Scientist: The target is an Asp23/Gls24 family envelope stress response protein from Bacillota: MPARTKNEYGYIDIDDNVIATIAGLSAMESYGIVGMASKNATDGFFELLKRENLSKGIKVHIDKDQILIDLHVILQYGIRISVVAENIIEKVKFNVENLTGLKVKKINVYVQGIRVEK

The starting design is an 83-residue minibinder: SDREIFLRKEDELERFIDIFARRGKELSLDEAVDEARKFGREKGIEFDRRNKRLIFESDEGSFTFSASIVLRLIDLRMEELRQ

Modelled complex:
């Protein structure tokens, strides 16, 4: 379901896929996130760094004027989870709220993999 | 605050991982779920029994680890302790 926002000319509907892409890009900017993962195991993990693929790891739900986002991510091993959690939640919330003008009520992050250097 | 909630829950998860990594005994998926549930009830880590997941929950968001991811973290810590 699309999000609806208002500007000086009326209402604008924003597609869930646009919101998911912004959330995915925001997550990939977050320290400690080394990839997005597919929600579906048959899709596997690959190519989630490209814009057209980022939404595959993200589910967007819109409830009235509030947005809920599920992110499926791959973490770097050895990174402080509390710092990663704070940064990714704040960054995704900031960017999506700026895009839509709607409040992001909740961001659920599902850790689907751990990447080890070496 | 949400920051402090996640920090405390991270500390509890790290303690859980350390305890089982130092024992050196491999856990089955069911054993890991059982131990995480006991640990979580007393240490603030929420366990979703239906989906076998550990959940760090706050008002604004959550971080979720499947039992298989928790097992991988224990295995990786055991490997670190060997070195």
């Amino acid at each position: 379901m699309p999000a609806r926002t208002k500007n000086e000319y009326g209402y604008i509907d924003i597609d869930d896929n646009v919101i998911a892409t912004i959330a995915g890009l925001s997550a990939m900017e977050s320290y400690g996130i080394v990839g997005m993962a597919s929600k579906n195991a048959t899709d596997g993990f690959f190519e989630l760094l490209k814009r057209e693929n980022l939404s595959k790891g993200i589910k967007v739900h819109i409830d009235k004027d509030q947005i809920l986002i599920d992110l499926h991510v791959i973490l770097q091993y050895g990174i402080r989870i509390s710092v990663v959690a704070e940064n990714i939640i704040e960054k995704v919330k900031f960017n999506v709220e700026n895009l839509t003008g709607l409040k992001v009520k909740k961001i659920n992050v599902y850790v689907q993999g751990i990447r080890v250097e070496k | 605050s949400d920051r402090e909630i996640f920090l405390r829950k991270e500390d509890e998860l790290e303690r859980f991982i350390d305890i089982f990594a130092r024992r050196g005994k491999e856990l089955s998926l069911d054993e890991a779920v059982d131990e995480a549930r006991k640990f979580g009830r007393e240490k603030g880590i929420e366990f979703d029994r239906r989906n076998k997941r550990l959940i760090f929950e706050s008002d604004e968001g959550s971080f979720t680890f499947s039992a298989s991811i928790v097992l991988r973290l224990i295995d990786l810590r055991m490997e670190e302790l060997r070195q």

How does it sit on the target?

Colleague: Every structure and binding effect we discuss is computed, not measured. The binder's third strand pairs with the backbone of target Ile107, Val109 and Val111. Its first helix lies against the target helix bearing Ile81, Ser82 and Glu86, while its third helix covers target Tyr77, Ile114 and Val116.

Scientist: Each candidate is compared with the incumbent, the best design so far. Binder Arg72, in the third helix, grazes target Ile114 and Val116. What is the expected binding outcome of R72E?

Colleague: Probably unchanged binding, so the starting design stays. Glutamate just brushes target Ile114. Tolerance of a reversed charge suggests this side chain contributes little.

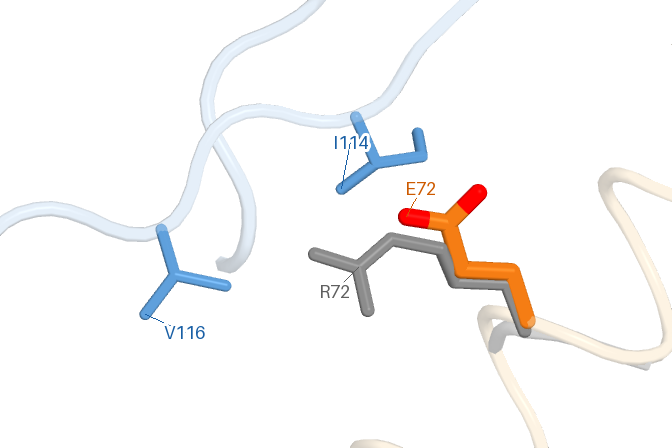
R72E beside target Ile114 and Val116, with the old side chain gray, the new one orange and target residues blue. Throughout, dashed lines are the polar contacts of just the one model drawn; the text counts only contacts that most of the models share.

Scientist: Binder Phe63, in the third strand, rests on target Leu75, Ile81, Ala85, Val109 and Val111. In the third helix, Ile69 covers target Val111 through Ile114, and Leu73 meets target Tyr77 and Ile114. How do F63R, I69L and L73R together affect affinity?

Colleague: Predicted affinity falls sharply, and the candidate is dropped. It has no reliable bound arrangement. Putting two arginines against largely nonpolar surfaces is a plausible cause, though no replacement is isolated.

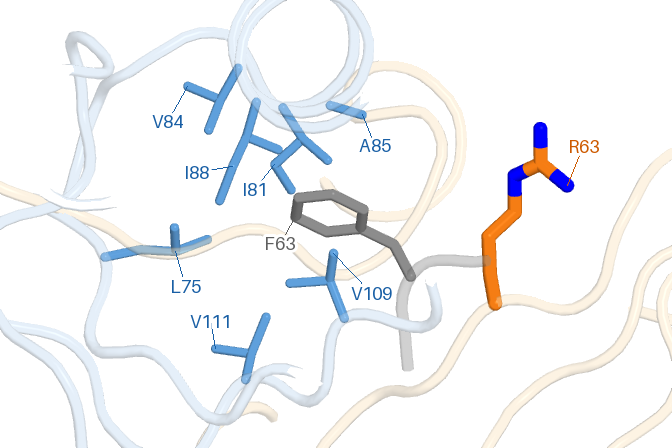
F63R, laid onto the earlier design's pose, among target Leu75, Ile81, Ala85, Val109 and Val111.

Scientist: Binder Ser62, in the third strand, pairs with the backbone of target Ile107 and Val109 and hydrogen-bonds to Asn108. Is S62T expected to increase affinity?

Colleague: No change is expected, and serine stays. Threonine makes the same bonds, probably because it keeps a hydroxyl and suits a strand.

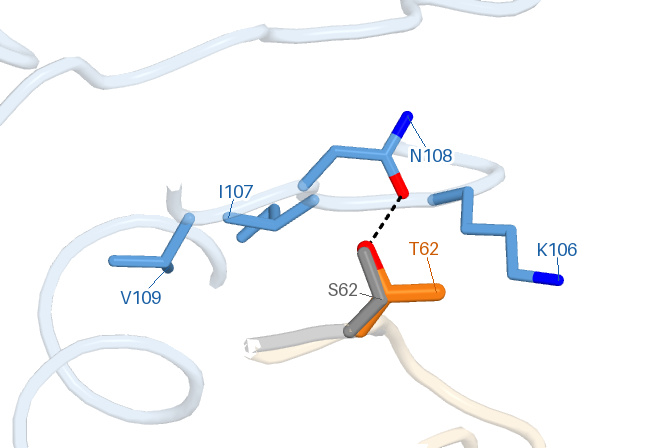
S62T beside target Lys106, Ile107, Asn108 and Val109.

Scientist: Binder Ser68, in the third helix, has no lasting contact with the target. Does S68P weaken binding?

Colleague: No, it is predicted to strengthen it, and this candidate becomes the incumbent. Proline makes no lasting contact either. Binder Leu76 gains packing against target Ile114, while binder Glu10 loses packing against target Ser82. Proline might steady the beginning of the helix, but the contacts offer no clear explanation.

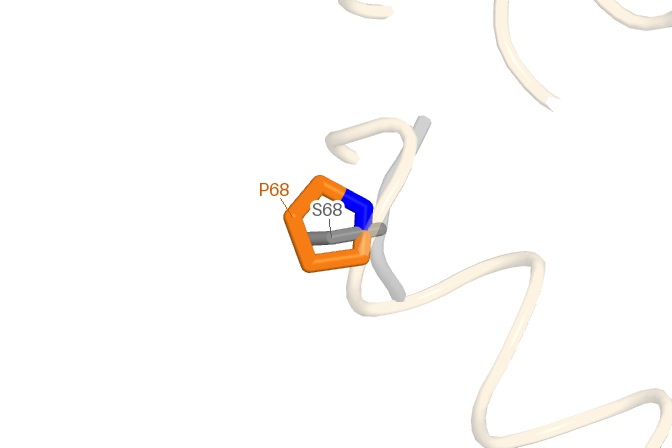
S68P, with no target residue close enough to be drawn.

Scientist: Binder Glu60, in a loop, forms a salt bridge with target Lys93 and a backbone hydrogen bond with Ile107. What should we expect from E60D?

Colleague: Probably diminished binding, so glutamate stays. Aspartate keeps both interactions, while binder Phe63 leaves target Ile88 and, along with binder Phe65, gains contact with target Leu75. Perhaps the shorter side chain shifts the loop to preserve its bridge.

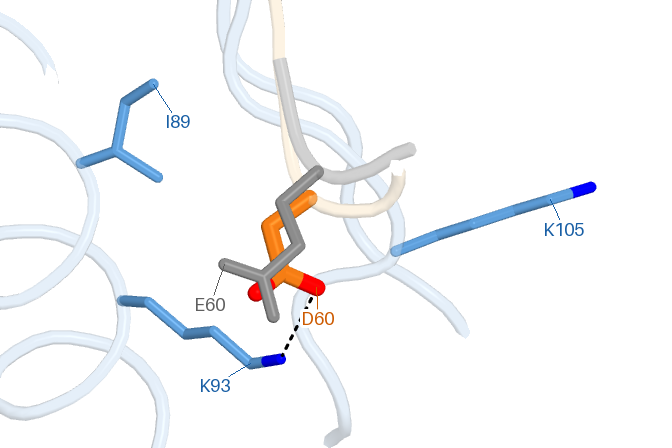
E60D near target Ile89, Lys93 and Lys105.

Scientist: In the incumbent, binder Arg72 leans on target Ile114. Evaluate the effect of R72P on affinity.

Colleague: Computed affinity decreases greatly, and arginine stays. The binder cannot be placed with confidence. Since glutamate is tolerated here, the likely problem is the backbone: proline lacks the amide hydrogen needed this far into a helix.

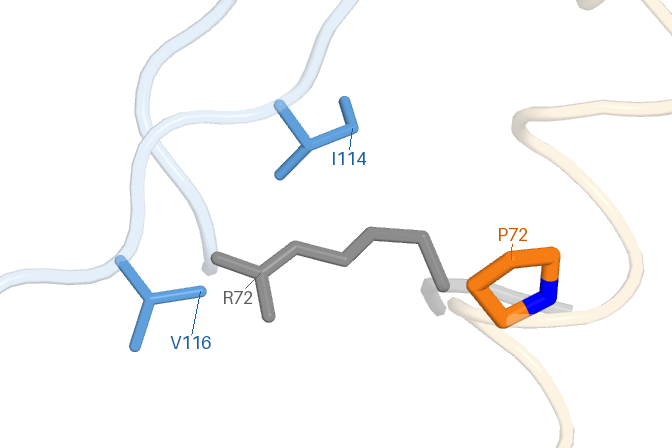
R72P with target Ile114 and Val116.

Scientist: Binder Arg3, in the first helix, lies against target Glu86 and forms a salt bridge with it. Should R3E increase affinity?

Colleague: No, a large decrease is expected, so the incumbent holds. The new glutamate still touches target Glu86, probably turning attraction into repulsion. Among other shifts, binder Arg53 loses target Tyr110.

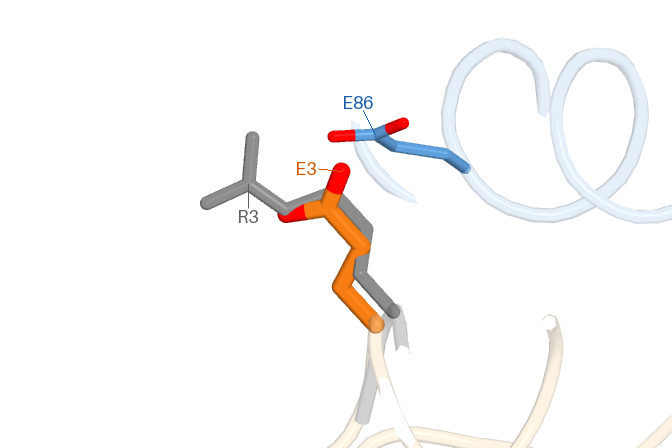
R3E beside target Glu86.

Scientist: Binder Glu10, also in the first helix, touches target Arg80 and Ile81, forms a salt bridge with that arginine, and hydrogen-bonds to target Ile81 and Ser82. Does E10Y weaken binding?

Colleague: No, modelled binding strengthens, and E10Y joins S68P in the incumbent. Tyrosine lies across target Ile81, Ser82 and Ala85, while binder Glu14 takes over the bond to the backbone of target Ile81. The ring's coverage and that substitute bond may outweigh the losses, which include the bridge from binder Glu60 to target Lys93.

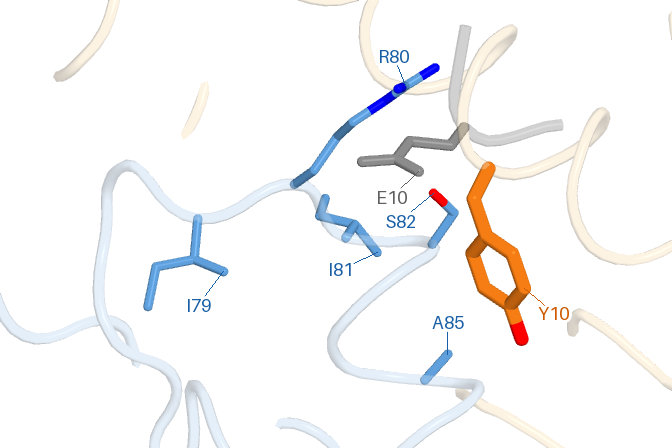
E10Y near target Arg80, Ile81, Ser82 and Ala85.

Scientist: Binder Ser66, in the third strand, hydrogen-bonds to target Asp43. What is the expected outcome of S66L?

Colleague: Probably weaker binding, so serine stays. Leucine only skims target Gln112. It has no hydroxyl to offer the aspartate and apparently adds too little packing to compensate.

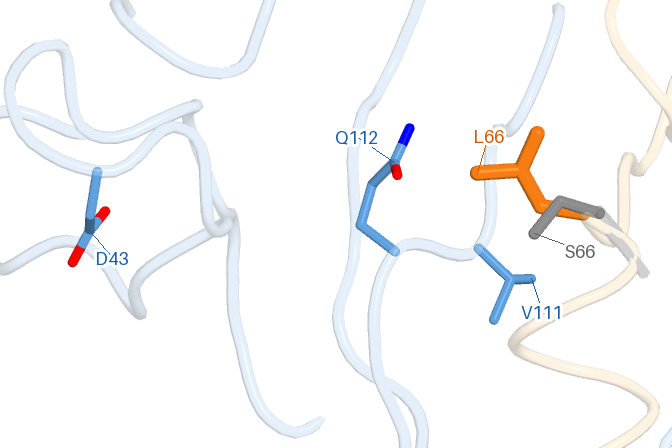
S66L near target Asp43, Val111 and Gln112.

Scientist: Binder Arg53, in the second strand, grazes target Tyr110. In the third helix, Ile69 rests on target Val111 and Ile114, and Glu80 touches and hydrogen-bonds to target Tyr77. Evaluate R53Y, I69K and E80D together.

Colleague: Predicted affinity drops steeply, and none is kept. Binder Tyr53 finds no lasting partner, and Asp80 retains glutamate's interactions. Binder Lys69 lies along target Gln112, Gly113 and Ile114, losing Val111. A charge at this nonpolar site may be costly, but the three effects cannot be separated.

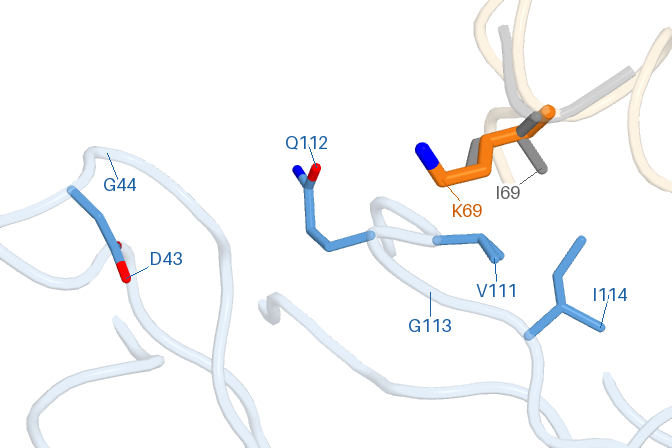
I69K near target Asp43, Val111, Gln112, Gly113 and Ile114.

Scientist: Binder Leu13, in the first helix, just reaches target Ile81, and Asp59, in a loop, brushes target Lys105 and Lys106. Binder Phe63 now sits on target Leu75, Ala85, Val109 and Val111. Are L13F, D59K and F63M together expected to increase affinity?

Colleague: Yes, an increase is expected, and all three enter the incumbent. Binder Phe13 settles against target Ile81, binder Lys59 remains peripheral, and methionine keeps the old ring's partners except target Leu75. Fuller coverage of target Ile81 may help, though no single replacement can take the credit.

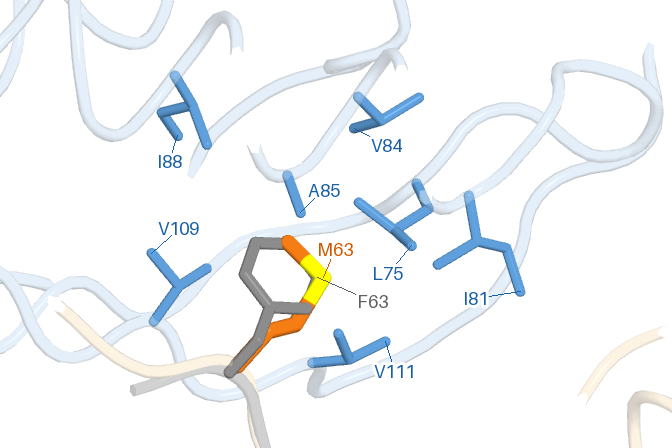
F63M among target Leu75, Ile81, Ala85, Val109 and Val111.

Scientist: Binder Arg77, in the third helix, makes only glancing contact with target Tyr77. Does R77M weaken binding?

Colleague: Yes, predicted binding is much weaker, so arginine stays. Methionine makes the same glancing contact, and binder Ile69 loses target Val111. Those changes hardly explain so large an effect.

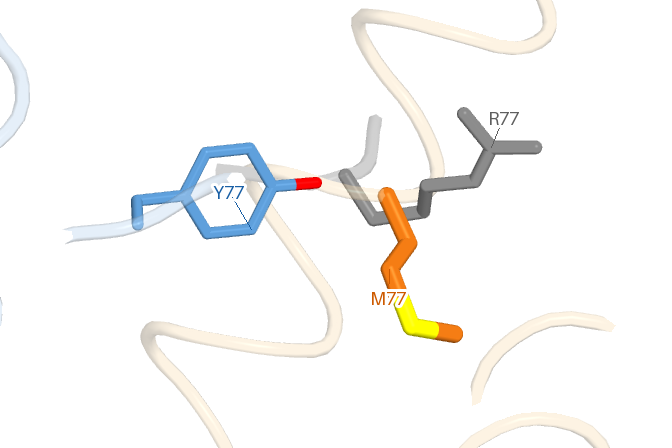
R77M beside target Tyr77.

Scientist: Binder Gly61, in the third strand, lightly touches target Ile89, Lys106 and Ile107. What outcome is expected for G61A?

Colleague: Probably unchanged binding, and glycine stays. Alanine and binder Phe6 both pack against target Ile89, and binder Met63 reaches target Leu75. Extra contacts evidently need not improve the prediction.

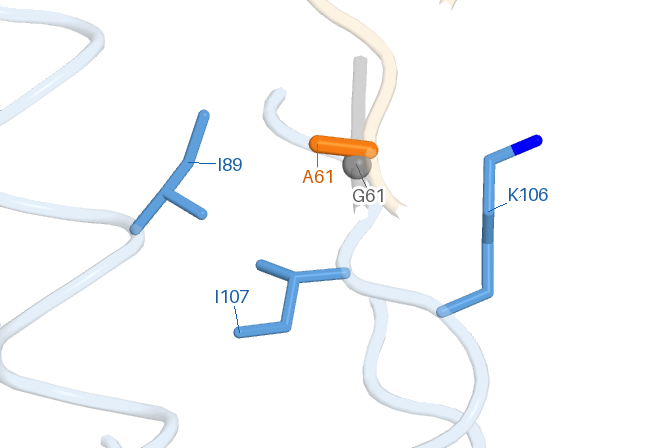
G61A near target Ile89, Lys106 and Ile107.

Scientist: Binder Ser62 bonds to target Ile107, Asn108 and Val109. On the same binder strand, Phe65 meets target Leu75, Ile81 and Val111, while Leu76, in the third helix, covers target Tyr77, Ile114 and Val116. How do S62W, F65Y and L76F together affect affinity?

Colleague: Computed affinity decreases greatly, and the incumbent holds. Tryptophan keeps the strand pairing and lies on target Asn108, tyrosine loses target Leu75, and phenylalanine retains leucine's partners. Binder Thr64 also loses target Tyr110. Added bulk or a buried hydroxyl could be responsible, but neither is tested alone.

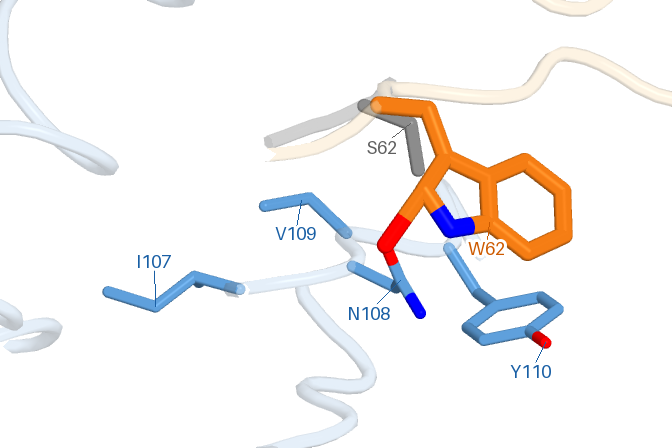
S62W beside target Ile107, Asn108, Val109 and Tyr110.

Scientist: With binder Phe65 resting on target Leu75, Ile81 and Val111, is F65A expected to increase affinity?

Colleague: No, a decrease is expected, and phenylalanine stays. Alanine makes no lasting contact, probably leaving that hydrophobic patch underfilled. A new salt bridge from binder Arg53 to target Asp43 apparently cannot compensate.

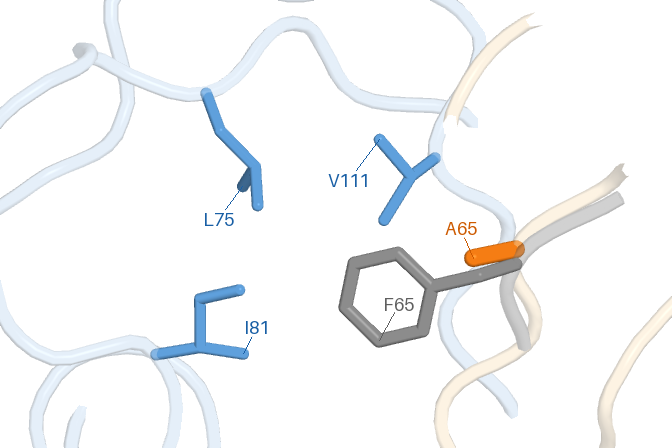
F65A with target Leu75, Ile81 and Val111.

Scientist: Binder Leu7, in the first helix, lies against target Ser82 and Glu86. Does L7F weaken binding?

Colleague: No, predicted binding looks unaffected, so leucine stays. The ring keeps both partners and adds target Arg80, while binder Phe6 gains target Ala85 and Glu86. More hydrophobic bulk may offer little on this mostly polar surface.

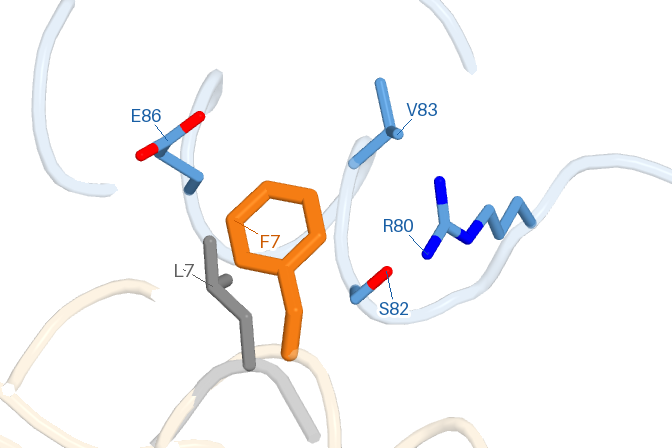
L7F near target Arg80, Ser82, Val83 and Glu86.

Scientist: Which design is best overall?

Colleague: The one carrying E10Y, L13F, D59K, F63M and S68P. It is predicted to bind far better than the start, with a confidently modelled interface. Its sequence is: SDREIFLRKYDEFERFIDIFARRGKELSLDEAVDEARKFGREKGIEFDRRNKRLIFESKEGSMTFSAPIVLRLIDLRMEELRQ

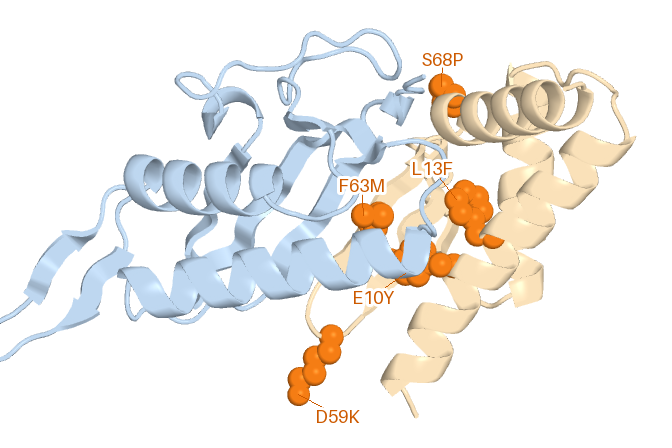
The final complex, with the target pale blue, the binder pale orange and side chains that differ from the start as orange spheres.

Scientist: What does this target want from a binder?

Colleague: The predictions favor backbone pairing through binder positions 60, 62 and 64, supported by hydrophobic side chains: methionine or phenylalanine at 63, and phenylalanine at 65. Around target Ile81 they favor binder Tyr10, with Glu14 bonding to the target backbone and Phe13 possibly helping. Binder Ile69, Leu73 and Leu76 cover the patch around target Tyr77 and Ile114.

The favored polar partners are binder Arg3 for target Glu86 and binder Ser66 for target Asp43, with glutamate preferred to aspartate at binder position 60. Binder Pro68 and Arg77 are also favored, despite little direct contact.

The predictions argue against an acid facing target Glu86, proline at binder position 72, and removing the ring at 65. Less certainly, since those replacements come in groups, they discourage charges on the hydrophobic face and enlarging several interface side chains at once.